The target is an archaeal subunit of the KEOPS complex, or possibly one domain of it: MIRARIRVRVTNRAMAESIVQSIEPDNVGMEGLKIEPRISKENAYFTITHSGKIETFISTLDDVLRCIQAARSTLHRIVKEKPS

The starting design is a 94-residue minibinder: HNSMSEKLLKRLEKEVKKLAEILKKLKYVKKDMDGIELEVSFDPKEAEEAKAAMRKSFDKAIKAAEKKGDKEKLARLKALREKFEKVIAEIEAL

Predicted starting complex, target first:
Amino acid sequence: MIRARIRVRVTNRAMAESIVQSIEPDNVGMEGLKIEPRISKENAYFTITHSGKIETFISTLDDVLRCIQAARSTLHRIVKEKPS
Amino acid sequence: HNSMSEKLLKRLEKEVKKLAEILKKLKYVKKDMDGIELEVSFDPKEAEEAKAAMRKSFDKAIKAAEKKGDKEKLARLKALREKFEKVIAEIEAL
């Protein structure tokens, strides 16, 4: 079994919730593959476990990290466009 | 003839290249994503079995090259084994 733990530091809990919501299981719900999100304080955590081939795990990890990056970029843009 | 030992050398080269590419991707993600911390771990039993299988394959290839007195292939195998052990150690240190 292969496991990755990803910790994403954020500025607030709402950002963490948005990042978690942006990662849908539809494209990563493969047999033997599990992605478990968790929010704690100002962090979003993702635990990815896989019992299959390492190539599948690396591809899934790459996809998840790209989704996290995209979600962070979108949230960063929205915060800048609505200054208080 | 060297056809069997050449096939085994090519297989070992392919597997080490695959591991090196995995290491490169893990390093890239870890260094280029600010505010993201990544930890990758393997099941200890499966990791030891995979390493043992690779080491057995290296031992067989090296013994075959020694028997034939093929010093060039022996040097290539020993260099590749050293690279394999370095790549594995770096992956485990991430």

The site on the target has a strand part and a helical part. The strand runs from Ile2 to Arg9, just after Met1, and alternates nonpolar residues with arginines. The helical surface offers nonpolar Ile54, Phe57, Ile58, Leu61, Leu65 and Ile68, along with polar Glu55, Gln69 and Arg72.

Nothing here is measured in a lab: the structures are predicted, and each effect is judged from a computed score. Every variant carries mutations in the binder and is compared with the working design, meaning the best design up to that point.

The first variant is Ser41→Glu, in the binder's strand. The starting design has no reliable placement on the target, so the serine has no assignable partners. The mutation is predicted to leave binding about the same. The glutamate cannot be placed reliably either, and the starting design remains the working design.

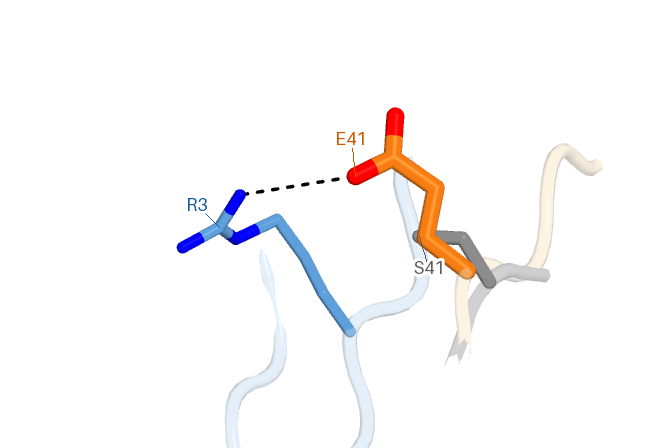
Ser41→Glu is shown near target Arg3, with the old side chain in gray, the new one in orange and the target in blue. Each close-up shows one of several predicted models, with close polar atoms joined by dashes; a bond that most other predictions lack is treated as absent in the text.

Glu37→Asn removes a negative charge from the same strand, again at a residue with no known partners. The variant is level with the working design by the score and is not kept. Binder Asn37 makes a backbone-to-backbone hydrogen bond with target Arg7. Such a bond needs no particular side chain, which may be why asparagine offers no advantage.

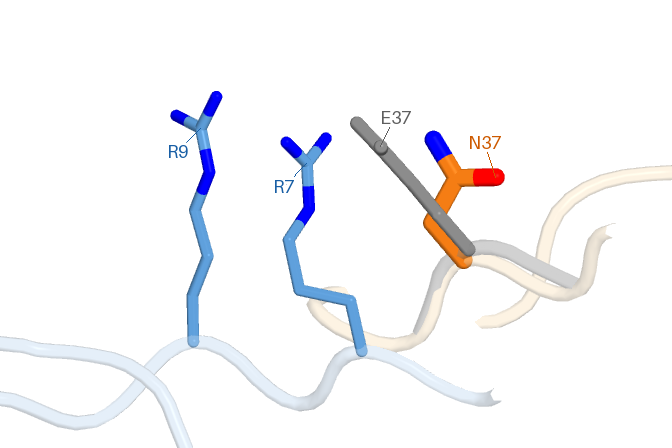
Glu37→Asn is shown with target Arg7 and Arg9.

Asp32→Gln puts a longer, neutral side chain in the binder's first helix, where the aspartate's contacts are undefined. It is predicted to be tolerated, without benefit. The binder's position stays uncertain, leaving no contacts to interpret, and the aspartate is retained.

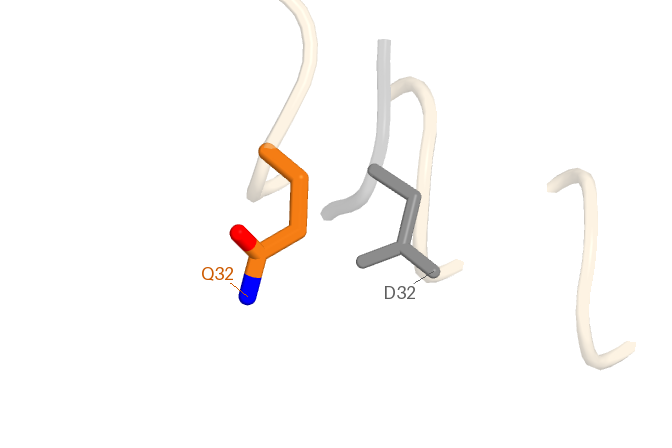
Asp32→Gln is shown with no target residue near enough to draw.

Met33→Glu brings a charge into the loop between the binder's first helix and its strand. What the methionine touches cannot be read from the starting design. Predicted binding is essentially unchanged. Binder Glu33 finds no consistent partner on the target, and the mutation is set aside.

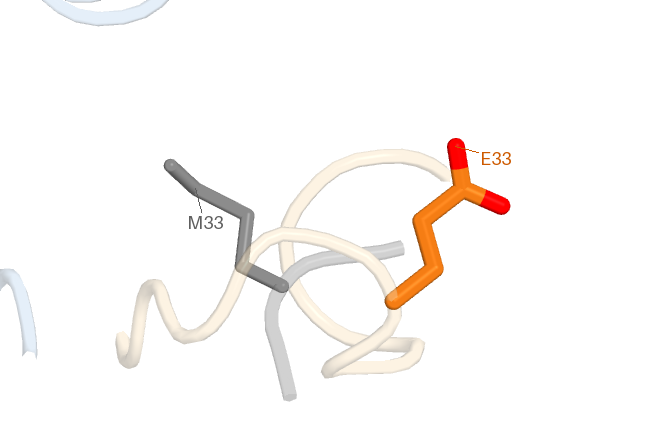
Met33→Glu is shown with the old binder overlaid on the new pose and no target residue within drawing range.

Ser41→Asp tries a shorter acid in place of the strand serine, whose partners are still undefined. The variant is neither superior nor inferior by the score. Binder Asp41 pairs its backbone with target Arg3 and forms a salt bridge with target Arg5. An acid suits this arginine-rich strand in principle, so the contacts do not explain the lack of gain. The serine stays.

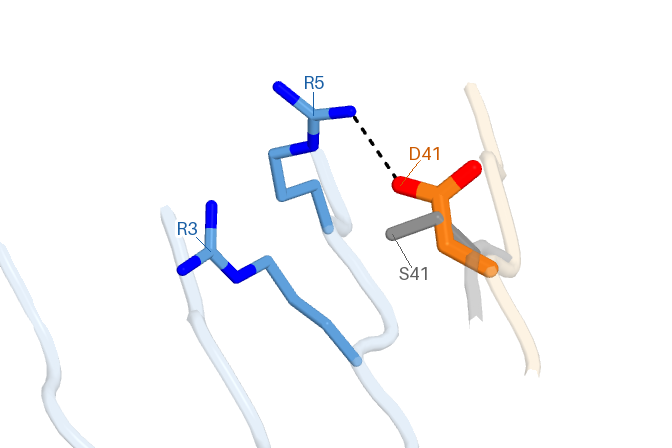
Ser41→Asp is shown with target Arg3 and Arg5.

Lys18→Asn replaces a long, charged side chain in the first helix, also without assignable contacts, with a short amide. It is predicted to improve binding greatly and gives the new working design. Binder Asn18 rests against target Ile54, Glu55 and Ile58 and hydrogen-bonds to that glutamate. A compact polar group probably lets the helix sit close to the two isoleucines while still engaging the acid.

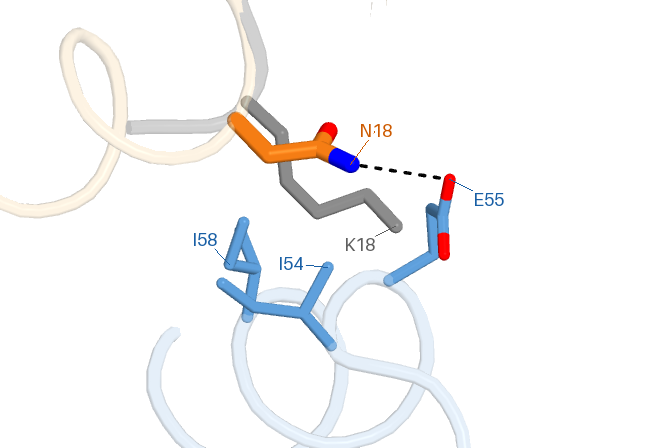
Lys18→Asn is shown with target Ile54, Glu55 and Ile58, the old binder overlaid on the new pose.

Met33→Val shortens a loop residue that now lies against target Leu65 and Gln69. The variant is far inferior by the score and is dropped. Valine reaches target Gln69 but not Leu65. Elsewhere, binder Lys25 and Ile36 pick up target Ile58 and Ile68 respectively, while binder Lys14 loses its salt bridge to target Glu55 and binder Asn18 loses its packing against target Ile54 and Glu55. Once the binder has a defined seat, methionine's reach seems to help hold it there.

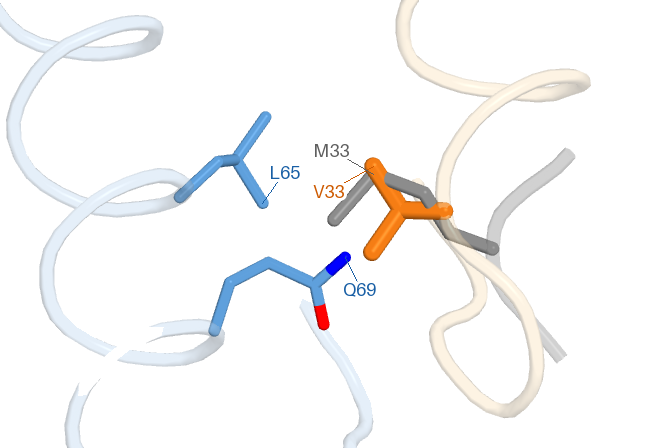
Met33→Val is shown with target Leu65 and Gln69.

Gly35→Lys adds a side chain just before the binder's strand, where the glycine shares a backbone hydrogen bond with target Arg9. The mutation is predicted to be severely damaging, and glycine is kept. The binder no longer has a dependable position. The loop may rely on glycine's flexibility, and a positive charge may be unwelcome near target Arg9 and Arg72.

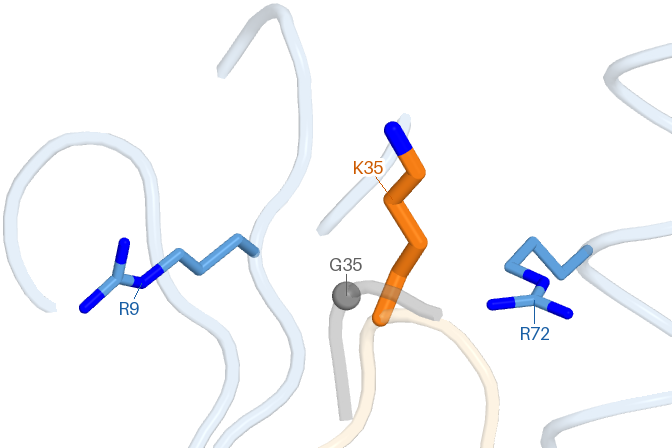
Gly35→Lys is shown with target Arg9 and Arg72.

Ile36→Val trims one carbon from a strand residue that touches target Val8 and Arg72. It is predicted to be advantageous and joins Asn18 in the working design. Binder Val36 keeps the contact with target Val8 and gives up the one with Arg72. The smaller residue, still branched and well suited to a strand, may fit more easily, though the contacts alone do not account for the gain.

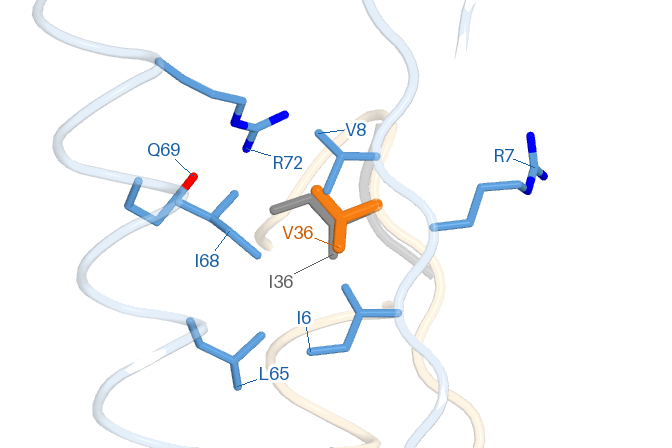
Ile36→Val is shown among target residues including Ile6, Val8, Ile68 and Arg72.

Gly35→Ile and Ser41→Met come together, at binder positions whose backbones hydrogen-bond to target Arg9 and Arg3 respectively. The pair is predicted to impair binding sharply and is discarded. No trustworthy arrangement of the complex emerges. A branched residue may strain the loop at position 35, but the methionine's share of the loss cannot be separated out.

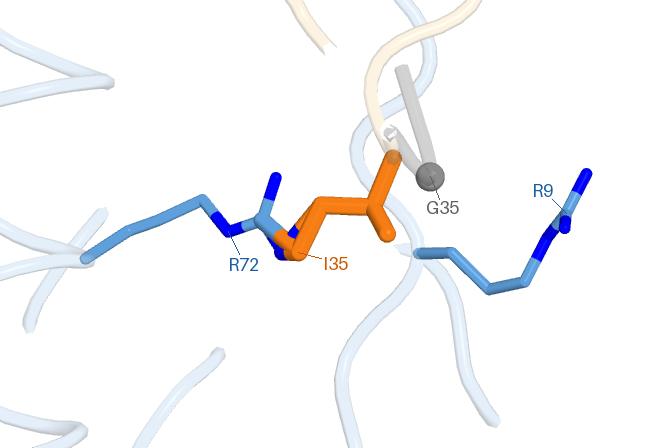
Gly35→Ile is shown with target Arg9 and Arg72.

Asp34→Gln and Gly35→Trp alter neighboring loop residues. The aspartate has a backbone hydrogen bond to target Arg72, and the glycine has one to target Arg9. Together the mutations are predicted to be tolerated, with no real gain, so the working design stands.

Binder Gln34 makes its backbone bond to target Arg9 instead. Binder Trp35 preserves the glycine's bond and lies across target Val8, Ile68, Gln69 and Arg72. Binder Tyr28 gains a hydrogen bond to target Gln69, while binder Met33 leaves target Leu65. The broad ring may repay the cost of losing glycine, although the glutamine could also contribute.

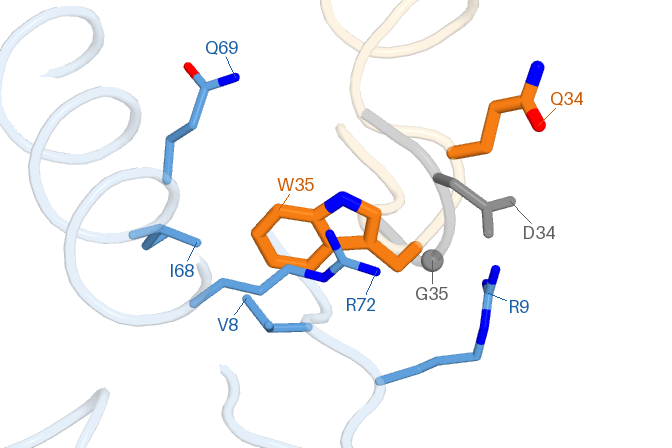
Gly35→Trp and Asp34→Gln are shown with target Val8, Arg9, Ile68, Gln69 and Arg72.

Val36→Trp places the same ring one position along, where the valine touches target Val8. The variant is far inferior by the score, and valine stays. Tryptophan reaches target Val8, Val10, Ile19, Arg72 and Leu75, but the whole binder shifts.

Binder Ile22 gains target Leu61, yet binder Lys14 loses its salt bridge to target Glu55, and binder Asn18 loses both its hydrogen bond to that glutamate and its contact with target Ile54. Like charges also approach each other: binder Glu15 nears target Glu55, and binder Lys25 nears target Arg66. Making room for the ring apparently pulls the helix out of register.

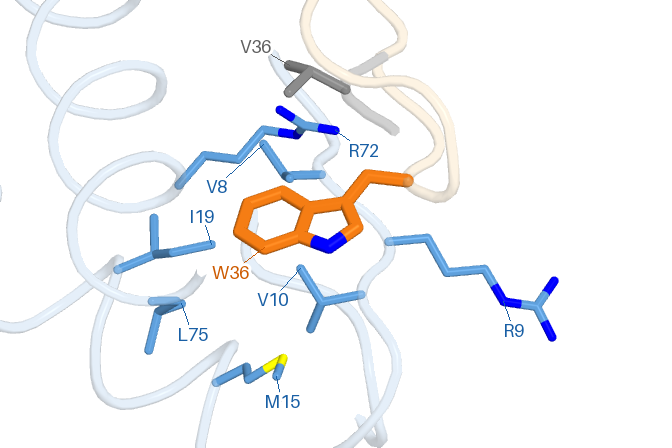
Val36→Trp is shown with target residues including Val8, Val10, Ile19, Arg72 and Leu75, the old binder overlaid on the new pose.

Asn18→Arg changes the helix residue that sits against target Ile54, Glu55 and Ile58 and hydrogen-bonds to the glutamate. It is predicted to impair binding greatly and is not adopted. Arginine forms a salt bridge with target Glu55 but loses the close packing, and binder Lys25 comes away from target Leu61. Since lysine also fares poorly here, a snug fit seems to matter more than an opposite charge.

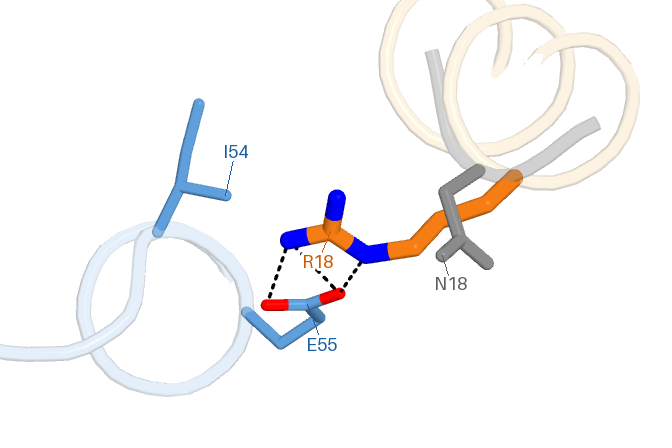
Asn18→Arg is shown with target Ile54 and Glu55, the old binder overlaid on the new pose.

Gly35→Ala adds a methyl group to the loop residue whose backbone pairs with target Arg9. It is predicted to be highly damaging, so glycine remains. The binder again lacks a reliable placement. Alanine is small and neutral, which points to backbone geometry more than charge or bulk as the likely problem. Unlike tryptophan, it would offer little packing in return.

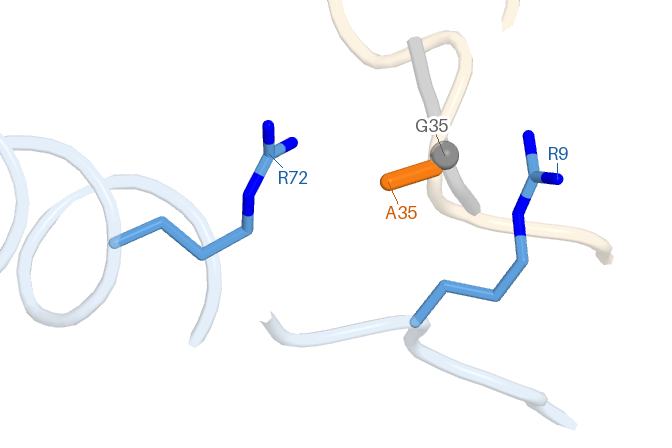
Gly35→Ala is shown with target Arg9 and Arg72.

Lys25→Ile and Phe42→Met change separate parts of the binder. The helix lysine touches target Leu61 and Asp62, forming a salt bridge with the latter, and the phenylalanine just past the strand touches target Ile2. This variant is superior by the score, and both mutations enter the working design.

Binder Ile25 keeps target Leu61 without the salt bridge. Binder Met42 only grazes target Met1, and binder Val40 now meets target Ile2. A nonpolar partner may suit the leucine better, or removing the ring may let the strand settle. Neither mutation is tested alone, so neither can take the credit.

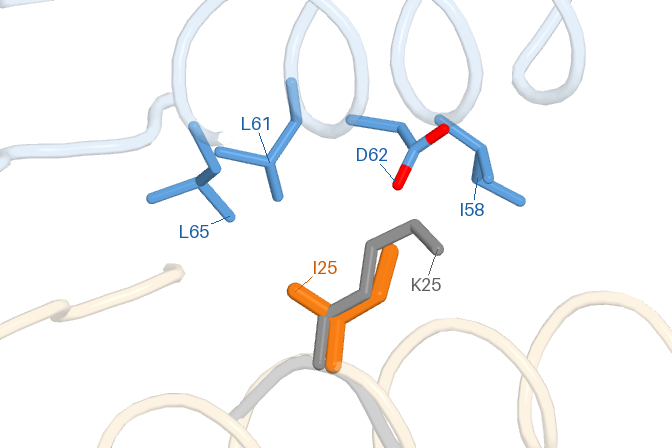
Lys25→Ile is shown with target Ile58, Leu61, Asp62 and Leu65.

Leu38→Glu puts an acid in the middle of the binder's strand, where the leucine contacts target Leu61. It is predicted to impair binding severely and is rejected. The glutamate still lies against target Leu61. The likely cost is chemical, since a carboxylate pressed against a nonpolar surface gives up water without gaining a partner.

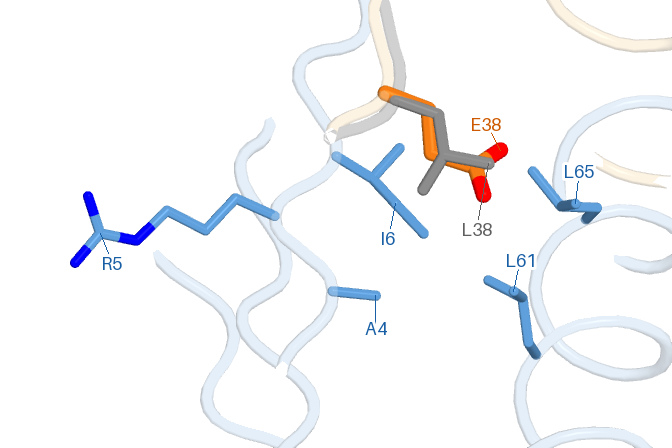
Leu38→Glu is shown with target Ala4, Arg5, Ile6, Leu61 and Leu65.

Val40→Ile and Ala47→Val enlarge two nonpolar residues. The strand valine touches target Ile2 and Phe57, while the alanine, in the binder's second helix, has no lasting contact with the target. Predicted binding is about the same, and neither is carried forward. Binder Ile40 keeps the same partners and binder Val47 gains none, which fits the neutral result.

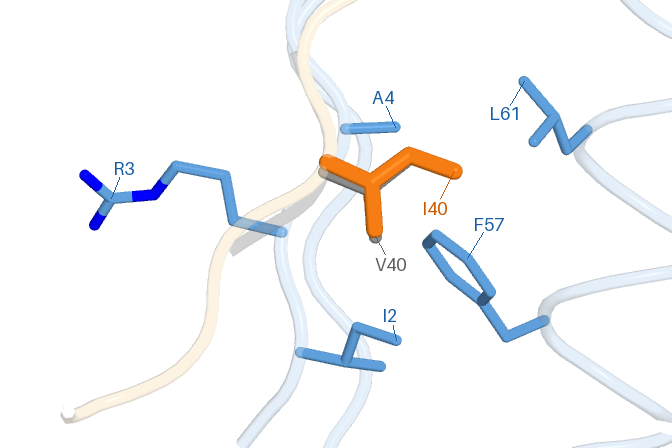
Val40→Ile is shown with target Ile2, Arg3, Ala4, Phe57 and Leu61.

Asp34→Leu is combined with Val40→Ile. The aspartate has its backbone hydrogen bond to target Arg72, and the valine rests on target Ile2 and Phe57. The pair is predicted to be tolerated but no better, leaving the working design as it is. Binder Leu34 retains the backbone bond, suggesting that the side chain there matters little. Binder Ile40 adds target Leu61 to its partners with no evident net benefit.

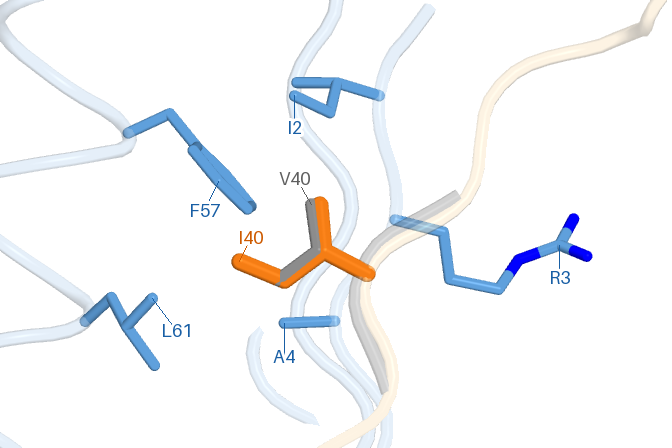
Val40→Ile in this variant is shown beside target residues including Ile2, Phe57 and Leu61.

Val29→Thr and Leu38→Gln introduce polar groups of similar size where the helix valine touches target Leu65 and the strand leucine touches target Leu61. The variant is far inferior by the score and is not kept. Binder Thr29 hardly reaches target Leu65, and binder Gln38 contacts target Ile6 in place of Leu61.

Binder Glu37 trades its packing against target Arg7 for a salt bridge with target Arg9, and binder Val40 gains target Ala4. Weaker nonpolar cover of the two target leucines is the probable cause, in keeping with Leu38→Glu, though the two mutations cannot be weighed separately.

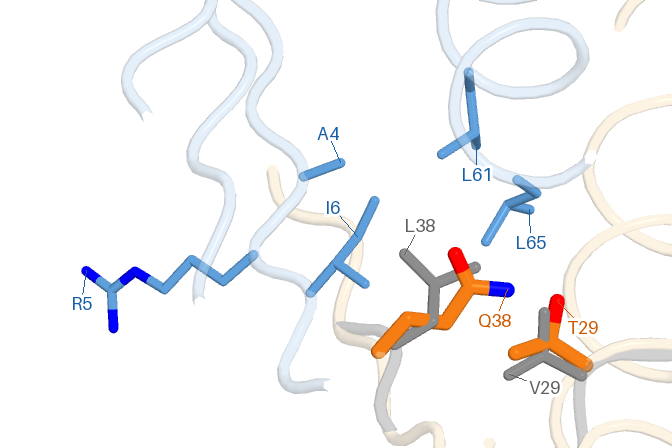
Leu38→Gln and Val29→Thr are shown with target Ala4, Arg5, Ile6, Leu61 and Leu65.

The best design overall carries Lys18→Asn, Lys25→Ile, Ile36→Val and Phe42→Met. It is far superior to the starting design by the score, and its interface is predicted with confidence. Its sequence is: HNSMSEKLLKRLEKEVKNLAEILKILKYVKKDMDGVELEVSMDPKEAEEAKAAMRKSFDKAIKAAEKKGDKEKLARLKALREKFEKVIAEIEAL

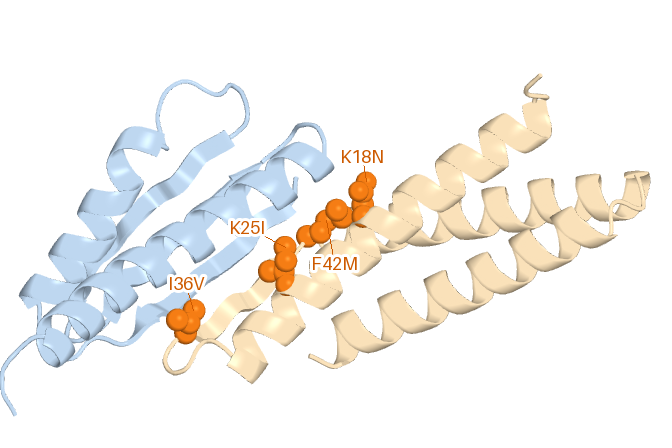
The final complex is shown with the target in pale blue, the binder in pale orange and the side chains that differ from the start as orange spheres.

The predictions favor a binder that pairs a strand with the target's strand and lays a helix along its helical surface. Binder Gly35, Glu37, Glu39 and Ser41 make backbone hydrogen bonds with target Arg9, Arg7, Arg5 and Arg3 respectively, and binder Glu37 adds a salt bridge to its partner. The binder positions in between call for nonpolar side chains: a compact valine at 36 against target Val8, leucine at 38 against target Leu61, and valine or isoleucine at 40 against target Ile2 and Phe57.

On the binder's helix, the clearest preference is for short, neutral Asn18, which fits against target Ile54 and Ile58 and shares target Glu55 with binder Lys14. Nonpolar binder Ile22, Ile25 and Val29, followed by the long Met33 in the loop, cover the target from Ile54 to Leu65. Glycine is the safest choice at binder position 35, where tryptophan, alongside Gln34, is the only tested replacement that is tolerated. Binder positions 34 and 47 appear permissive.

The predictions disfavor long positive residues at binder position 18, shortening to valine at 33, a bulky ring at 36, and an acid or probably other polar groups at 38. An added salt bridge or a wider local contact is not expected to help if it disturbs the joint fit of helix and strand.